Substitutions in a nanobody against bacterial ribosomal protein bS20

The surface this nanobody covers on bS20, a protein of the small ribosomal subunit, consists of the ends of two helices and the loops that follow them. Every structure and outcome here comes from a computational prediction, and none has been checked by experiment.

Target: MANHASALKRMRQTQKRRARNRHYRSSMRTQIKKVRAAVEAGDHETASQELNAAVAVIQRLAGKKIIHPRNASRKVSRLYAAVNGLKASE

Starting nanobody: QVQLQESGGGLVQAGGSLRLSCAASGYTSSIYSIGWYRQAPGKEREFVAAILRSGSIYYADSVKGRFTISRDNAKNTVYLQMNSLKPEDTAVYYCAARLGRRTRPGYWGQGTQVTVSS

Modelled complex:
Amino acid sequence: MANHASALKRMRQTQKRRARNRHYRSSMRTQIKKVRAAVEAGDHETASQELNAAVAVIQRLAGKKIIHPRNASRKVSRLYAAVNGLKASE
Amino acid sequence: QVQLQESGGGLVQAGGSLRLSCAASGYTSSIYSIGWYRQAPGKEREFVAAILRSGSIYYADSVKGRFTISRDNAKNTVYLQMNSLKPEDTAVYYCAARLGRRTRPGYWGQGTQVTVSS
């Protein structure tokens, strides 16, 4: 009986944590999307500003262990490459 | 080779409208996007609007709802309709062509002056 009530509490806490983490990941994806839209437009100034914001969000989520540090590093690296490409001529 | 020629600049009172044109010639099939950039005195050149070969359209936040970019493929011409003009829109407007998805513009027009008086 006590184990049943404790199991229900843990399930509710797990669902609450998963919903929170989904919200944080959605916010990260929105910020990444802003960087990519600015790159696609050829708007280097906006792309650089949104990159700084996206890097901060990605690094924060890695610090919270919502995303793995290796995954965060890869995302940051790929975003820098995309924005820096706007400076090079082909 | 791609050549771009802007036209349609001028002096207008605040709240007025102007329509800029960017005529492209040469190897226009190589163009990934045509964009408008502007440079006010003492400021860095900034992005205004772009239209991609796909038809996707982008605007800087400062011009959304006031400026409209469009394209006439038969004439190889891109237009920038500028409505509700403000003194802070005063600048030399350049059209520019990008040949790739993630590259800076490789070809520029000569620029056309837009002056918005208060």
């Amino acid at each position: 009986m006590a184990n049943h009530a404790s199991a229900l509490k843990r399930m509710r806490q797990t669902q609450k944590r998963r919903a929170r983490n989904r919200h944080y990941r959605s916010s990260m994806r929105t910020q990444i999307k802003k960087v990519r839209a600015a790159v696609e437009a050829g708007d280097h100034e906006t792309a650089s500003q949104e990159l700084n914001a996206a890097v901060a969000v990605i690094q924060r989520l890695a610090g919270k262990k919502i995303i793995h540090p290796r995954n965060a590093s890869r995302k940051v690296s790929r975003l820098y490459a995309a924005v820096n490409g706007l400076k090079a001529s082909e | 080779q791609v050549q771009l020629q802007e036209s349609g600049g001028g002096l207008v009172q605040a709240g007025g409208s102007l329509r800029l044109s960017c005529a492209a010639s040469g190897y226009t099939s190589s163009i990934y996007s045509i964009g408008w950039y502007r440079q006010a005195p003492g400021k860095e050149r900034e992005f205004v609007a772009a239209i991609l070969r796909s038809g996707s359209i982008y605007y800087a936040d400062s011009v959304k709802g006031r400026f409209t970019i469009s394209r006439d493929n038969a004439k190889n011409t891109v237009y920038l309709q500028m409505n509700s003009l403000k003194p802070e829109d005063t600048a030399v407007y350049y059209c520019a062509a990008r040949l790739g998805r993630r590259t800076r513009p490789g070809y520029w027009g000569q620029g056309t002056q837009v002056t918005v008086s208060s």

Numbering is sequential along each chain and follows no antibody scheme. Each variant is built on the running best, initially the starting nanobody, and compared with it.

Variant 1. The substitution is R to G at position 98, in CDR3. This arginine hydrogen-bonds to the backbone of target V39, E40 and A41 and lies against G42. With glycine, predicted affinity drops sharply, and no reliable binding arrangement emerges. The last turn of a helix exposes carbonyl oxygens, which arginine likely caps and glycine cannot.

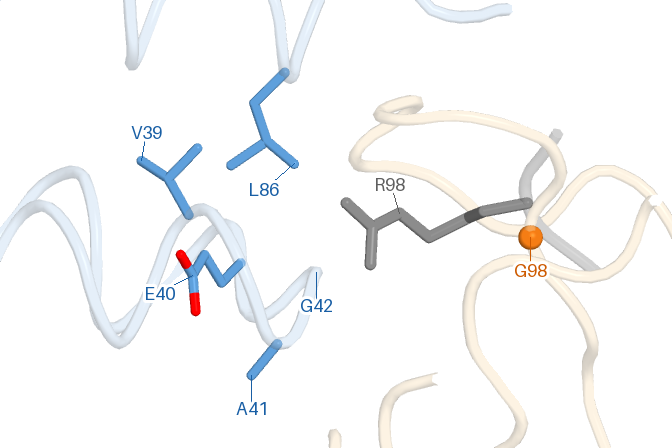
R to G at position 98 near target V39, E40, A41 and G42, with the old side chain gray, the new one orange and target residues blue. Dashes in these pictures mark polar contacts in a single prediction; a bond that most other predictions lack is treated as absent in the text.

Variant 2. Next is L to P at position 52, a CDR2 residue resting against target E40. Predicted binding is far worse than that of the running best, and the placement becomes uncertain. Proline restricts the backbone and lacks an amide hydrogen, so it may distort the loop.

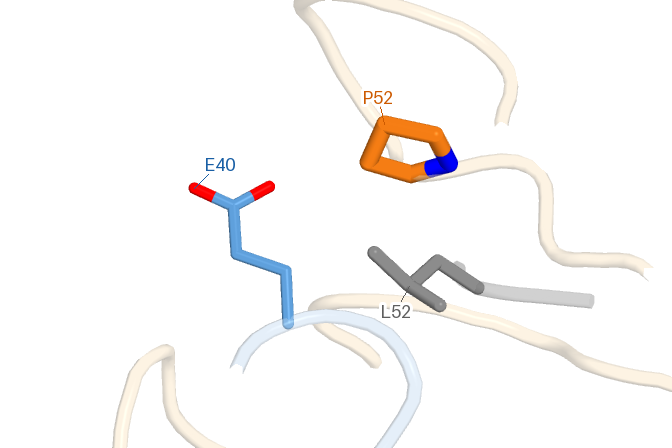
L to P at position 52, beside target E40.

Variant 3. This variant has Y to S at position 58, in CDR2. The tyrosine covers target A37, E40 and A41 and hydrogen-bonds to E40. The model shows a large loss in affinity and no dependable complex. Serine keeps a hydroxyl but is probably too short to reach E40 or cover the alanines.

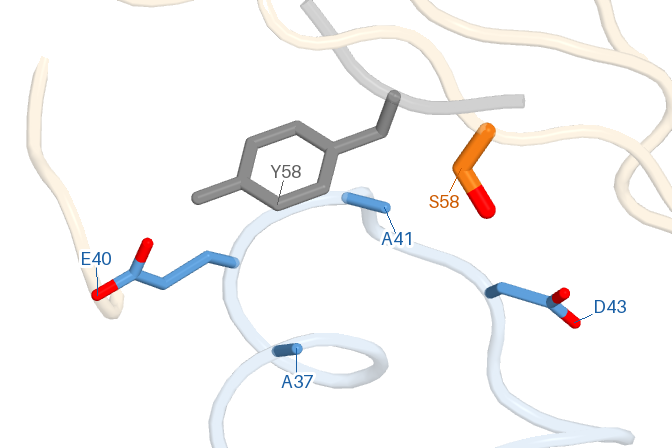
Y to S at position 58, with target A37, E40, A41 and D43.

Variant 4. In CDR1, Y to M at position 32 replaces a ring that only grazes target E40. The modelled association deteriorates badly, leaving the binder's position unresolved. So light a contact hardly explains this, though the ring may support the binder's own loops.

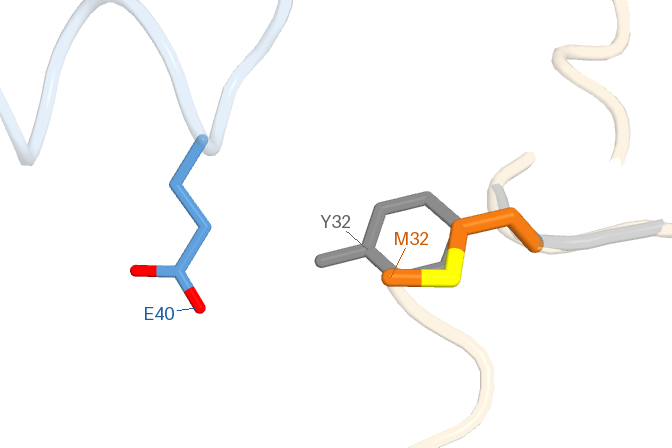
Y to M at position 32 near target E40, overlaid on the earlier design's pose.

Variant 5. Y to T at position 58 replaces the tyrosine over target A37, E40 and A41. Predicted binding is greatly diminished, with no trustworthy docking. Threonine offers a methyl group more than serine, but presumably still lacks the ring's reach and breadth.

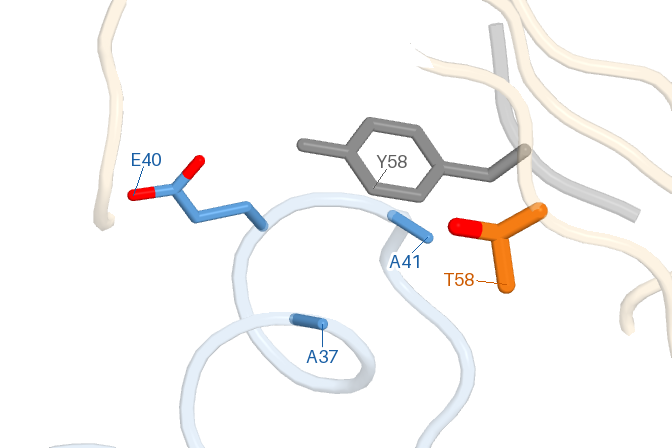
Y to T at position 58, facing target A37, E40 and A41.

Variant 6. Y to F at position 32 removes the hydroxyl from the ring that brushes target E40. Computed affinity goes up, and this becomes the running best. The contact with E40 stays marginal and does not explain the gain. Taken with the methionine result, this suggests the position wants a ring but has no need of the hydroxyl.

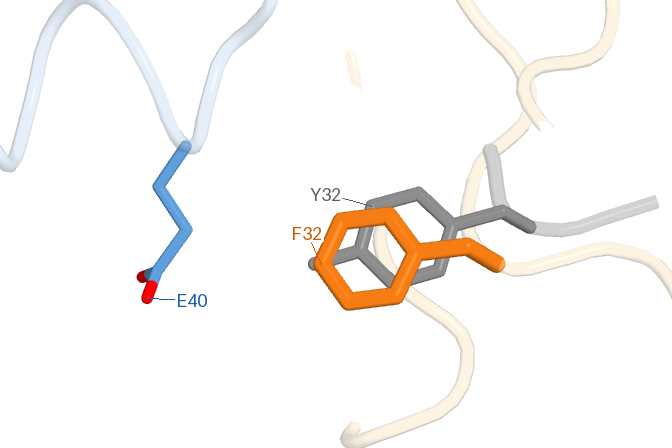
Y to F at position 32, beside target E40.

Variant 7. Two CDR3 substitutions come together: R to W at position 98 and R to I at position 104. In the running best, R98 hydrogen-bonds to the backbone of target V39 and E40. Binder R104 makes a backbone-to-backbone hydrogen bond with target G85 and lies along L86, K87 and A88. Predicted affinity falls steeply, and no clear complex forms. Losing the helix cap is a plausible cause, but the two effects cannot be separated.

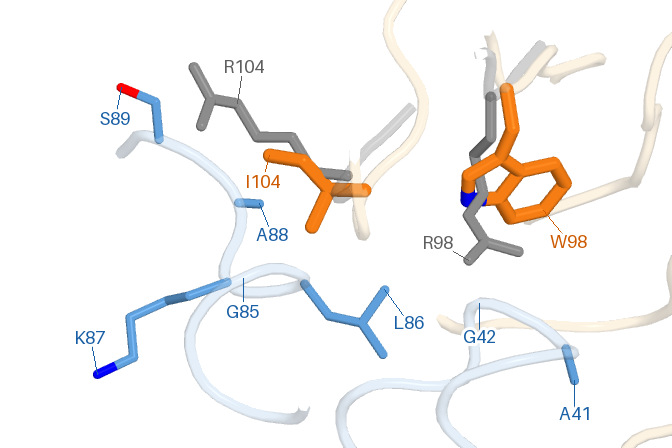
R to W at position 98 and R to I at position 104, overlaid on the earlier pose, with target A41, G42 and G85 to S89.

Variant 8. Y to L at position 58 puts an aliphatic side chain where tyrosine meets target A37, E40 and A41. Modelled binding is much weaker than that of the running best, and the orientation is unsettled. Hydrophobicity alone seems insufficient, since leucine has neither a flat face nor a hydroxyl for E40.

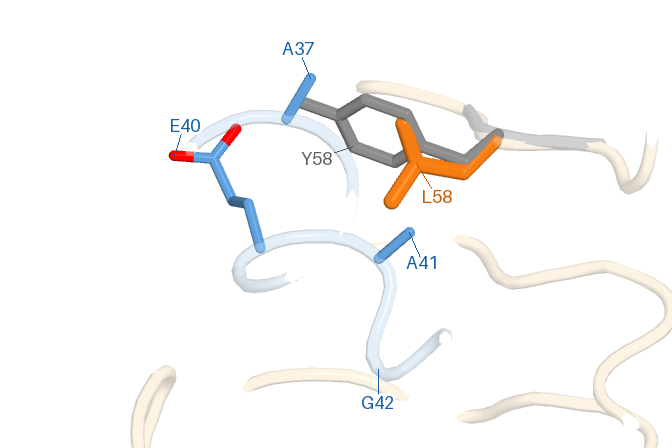
Y to L at position 58, overlaid on the earlier pose, with target A37, E40, A41 and G42.

Variant 9. L to V at position 52 shortens the side chain that leans on target E40. The binder shows a predicted gain in affinity, so valine is carried forward along with F32. V52 keeps the contact, and binder F32 now settles against E40 too. A smaller side chain may let the loops close around the glutamate, without the backbone restriction of proline.

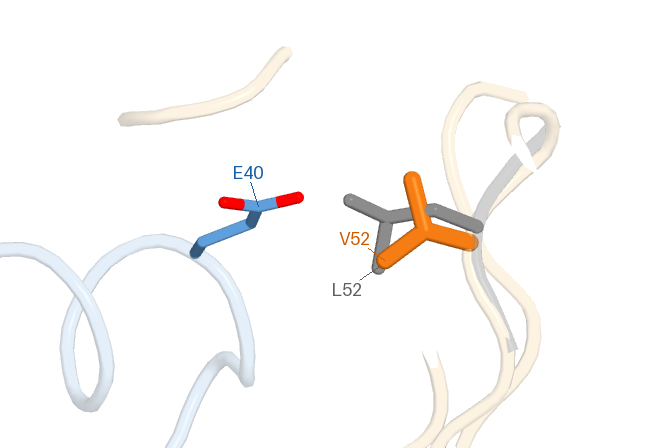
L to V at position 52, next to target E40.

Variant 10. R to E at position 102 reverses the charge of a CDR3 residue touching target V39 and A82. The predicted association worsens greatly, and the model cannot place the binder with confidence. Both of those target residues are uncharged, so the contacts offer no clear explanation.

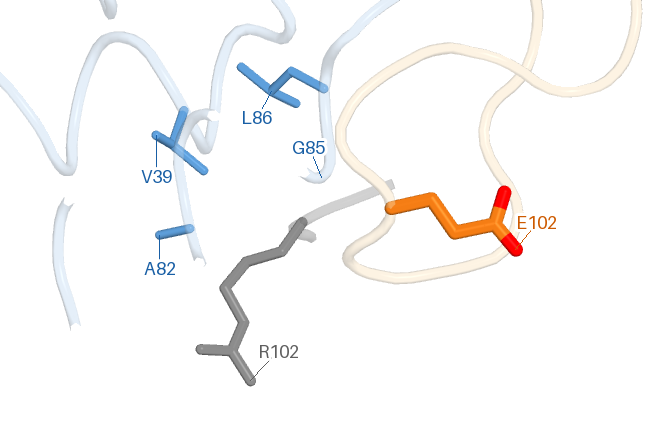
R to E at position 102, overlaid on the earlier pose, with target V39, A82, G85 and L86.

Variant 11. R to Q at position 98 replaces the arginine bonded to the backbone of target V39 and E40. Computed binding is heavily reduced, with no stable placement. Glutamine can donate hydrogen bonds, but it is shorter and neutral, so probably a poorer partner for the negatively polarized helix end.

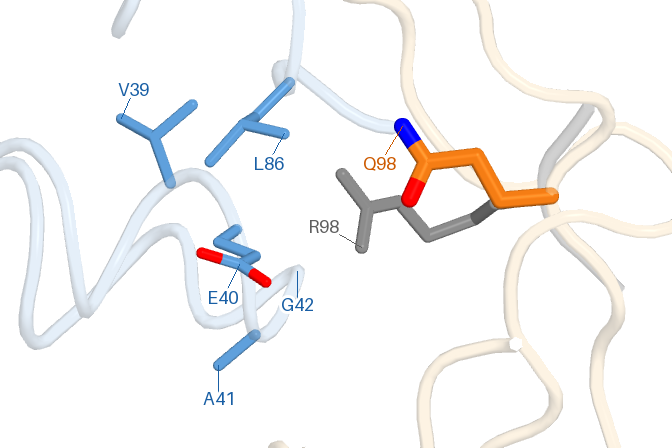
Overlay on the earlier pose of R to Q at position 98, with target V39, E40, A41 and G42.

Variant 12. S to F at position 56 enlarges a CDR2 residue in faint contact with target E40. Predicted affinity goes far down, and the complex is poorly defined. The ring may crowd its neighbors, although the faint original contact gives little to go on.

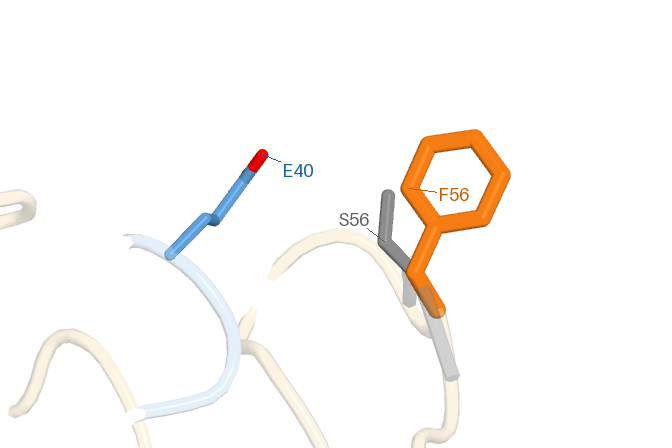
S to F at position 56, near target E40.

Variant 13. This variant pairs R to F at position 98 with T to M at position 103. The arginine bonds to the backbone of target V39 and E40, while the threonine, also in CDR3, skims target G85 and L86. Modelled affinity plunges, and no convincing arrangement is found. Phenylalanine cannot donate the lost hydrogen bonds, which could be enough to explain this. Methionine's own effect is unknown.

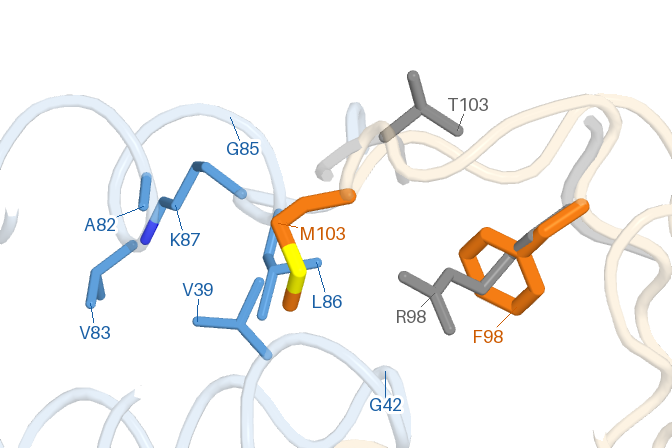
R to F at position 98 and T to M at position 103, overlaid on the earlier pose, with target V39, G42, A82, G85 and L86.

Variant 14. R to H at position 98 offers an imidazole in place of the arginine at target V39, E40 and G42. Predicted binding falls far below the running best, with the docking left in doubt. Histidine is short and mostly neutral, so it likely shares glutamine's limitations.

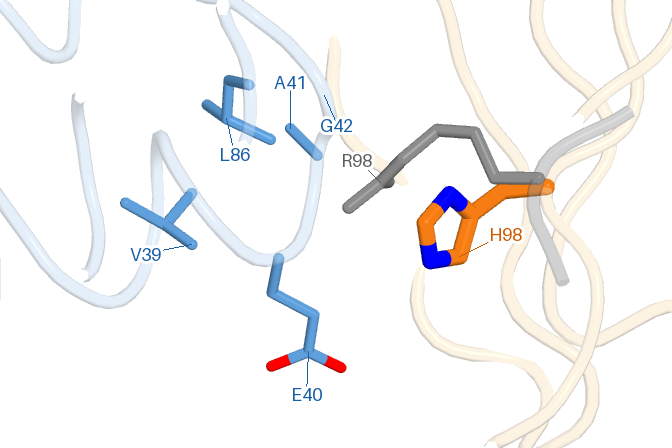
R to H at position 98, overlaid on the earlier pose, with target V39, E40, A41 and G42.

Variant 15. S to A at position 33 is combined with R to E at position 102. The serine, in CDR1, has no lasting target contact, and the arginine touches target V39 and A82. The model shows a gain in affinity, and both substitutions enter the running best. Binder E102 keeps those contacts and adds a salt bridge to target R36, while A33 still makes no steady contact. The bridge cannot be the whole story, because the same glutamate fares badly alone in variant 10. Alanine may help the loops adopt a shape that allows it, but is never tested by itself.

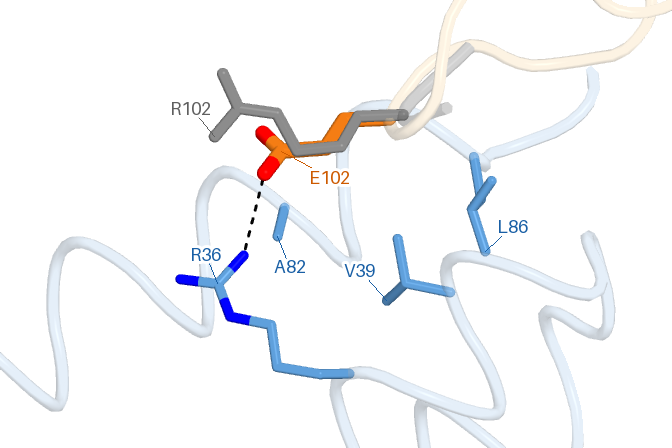
R to E at position 102, with target R36, V39, A82 and L86.

Variant 16. Y to L at position 58 is joined by E to Y at position 102. Binder Y58 covers target A37, E40 and A41, and binder E102 pairs with target R36. The modelled association deteriorates severely, with no credible complex. Both the hydrogen bond to E40 and the salt bridge are given up. Leucine alone is already damaging in variant 8, so this says little about tyrosine at 102.

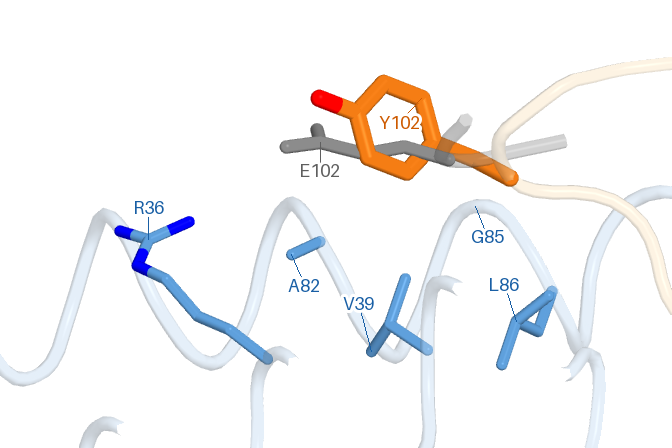
E to Y at position 102, with target R36, V39, A82, G85 and L86.

Variant 17. Y to D at position 58 puts a carboxylate where tyrosine hydrogen-bonds to target E40 and covers A37 and A41. Predicted binding is sharply diminished, and the binder finds no definite position. Aspartate loses the ring, like the other replacements here, and probably repels E40 as well.

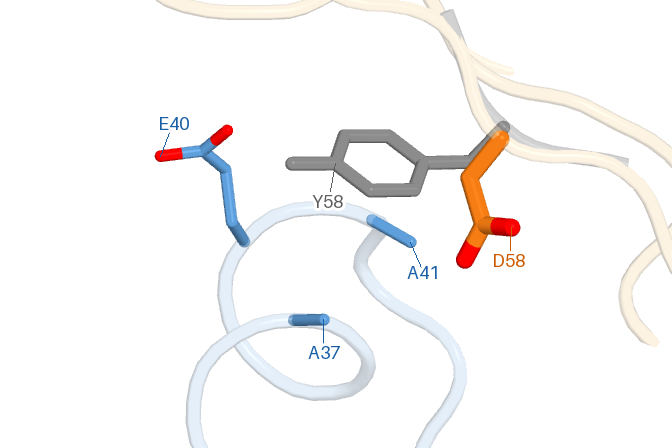
Y to D at position 58, overlaid on the earlier pose, with target A37, E40 and A41.

The best design overall is variant 15, carrying F32, A33, V52 and E102. Its predicted binding is far better than that of the starting nanobody, and its modelled interface is moderately confident.

Final nanobody: QVQLQESGGGLVQAGGSLRLSCAASGYTSSIFAIGWYRQAPGKEREFVAAIVRSGSIYYADSVKGRFTISRDNAKNTVYLQMNSLKPEDTAVYYCAARLGRETRPGYWGQGTQVTVSS

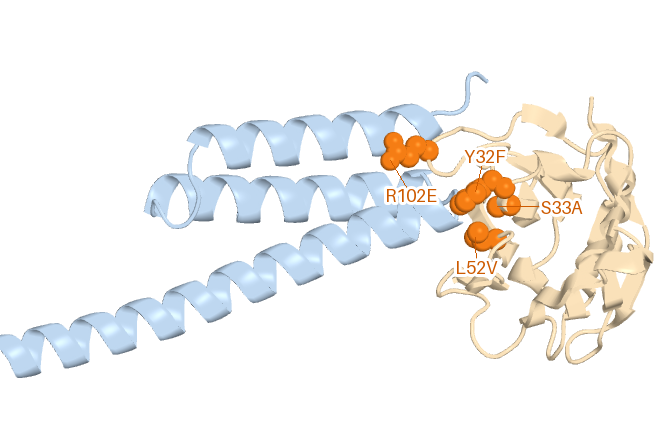
The final complex, with the target pale blue, the binder pale orange and the side chains that differ from the start as orange spheres.

For this target, the predictions favor arginine at binder position 98, bonding to the helix-end backbone of target V39 and E40, and tyrosine at 58, covering target A37 and A41 while hydrogen-bonding to E40. Around that same glutamate they favor phenylalanine at 32 and a compact valine at 52. Glutamate at 102 reaches target R36, but is favored only alongside alanine at 33.

Other binder contacts in the final model are not tested individually. R101 forms a salt bridge with target E40, Y37 bonds to the backbone of target G42, F47 and A50 meet target A41, and R104 bonds through its backbone to target G85.

The predictions argue against trading R98 for a shorter or neutral residue, and against small, aliphatic or acidic replacements for Y58. They also disfavor proline at 52, methionine at 32 and the bulk of phenylalanine at 56.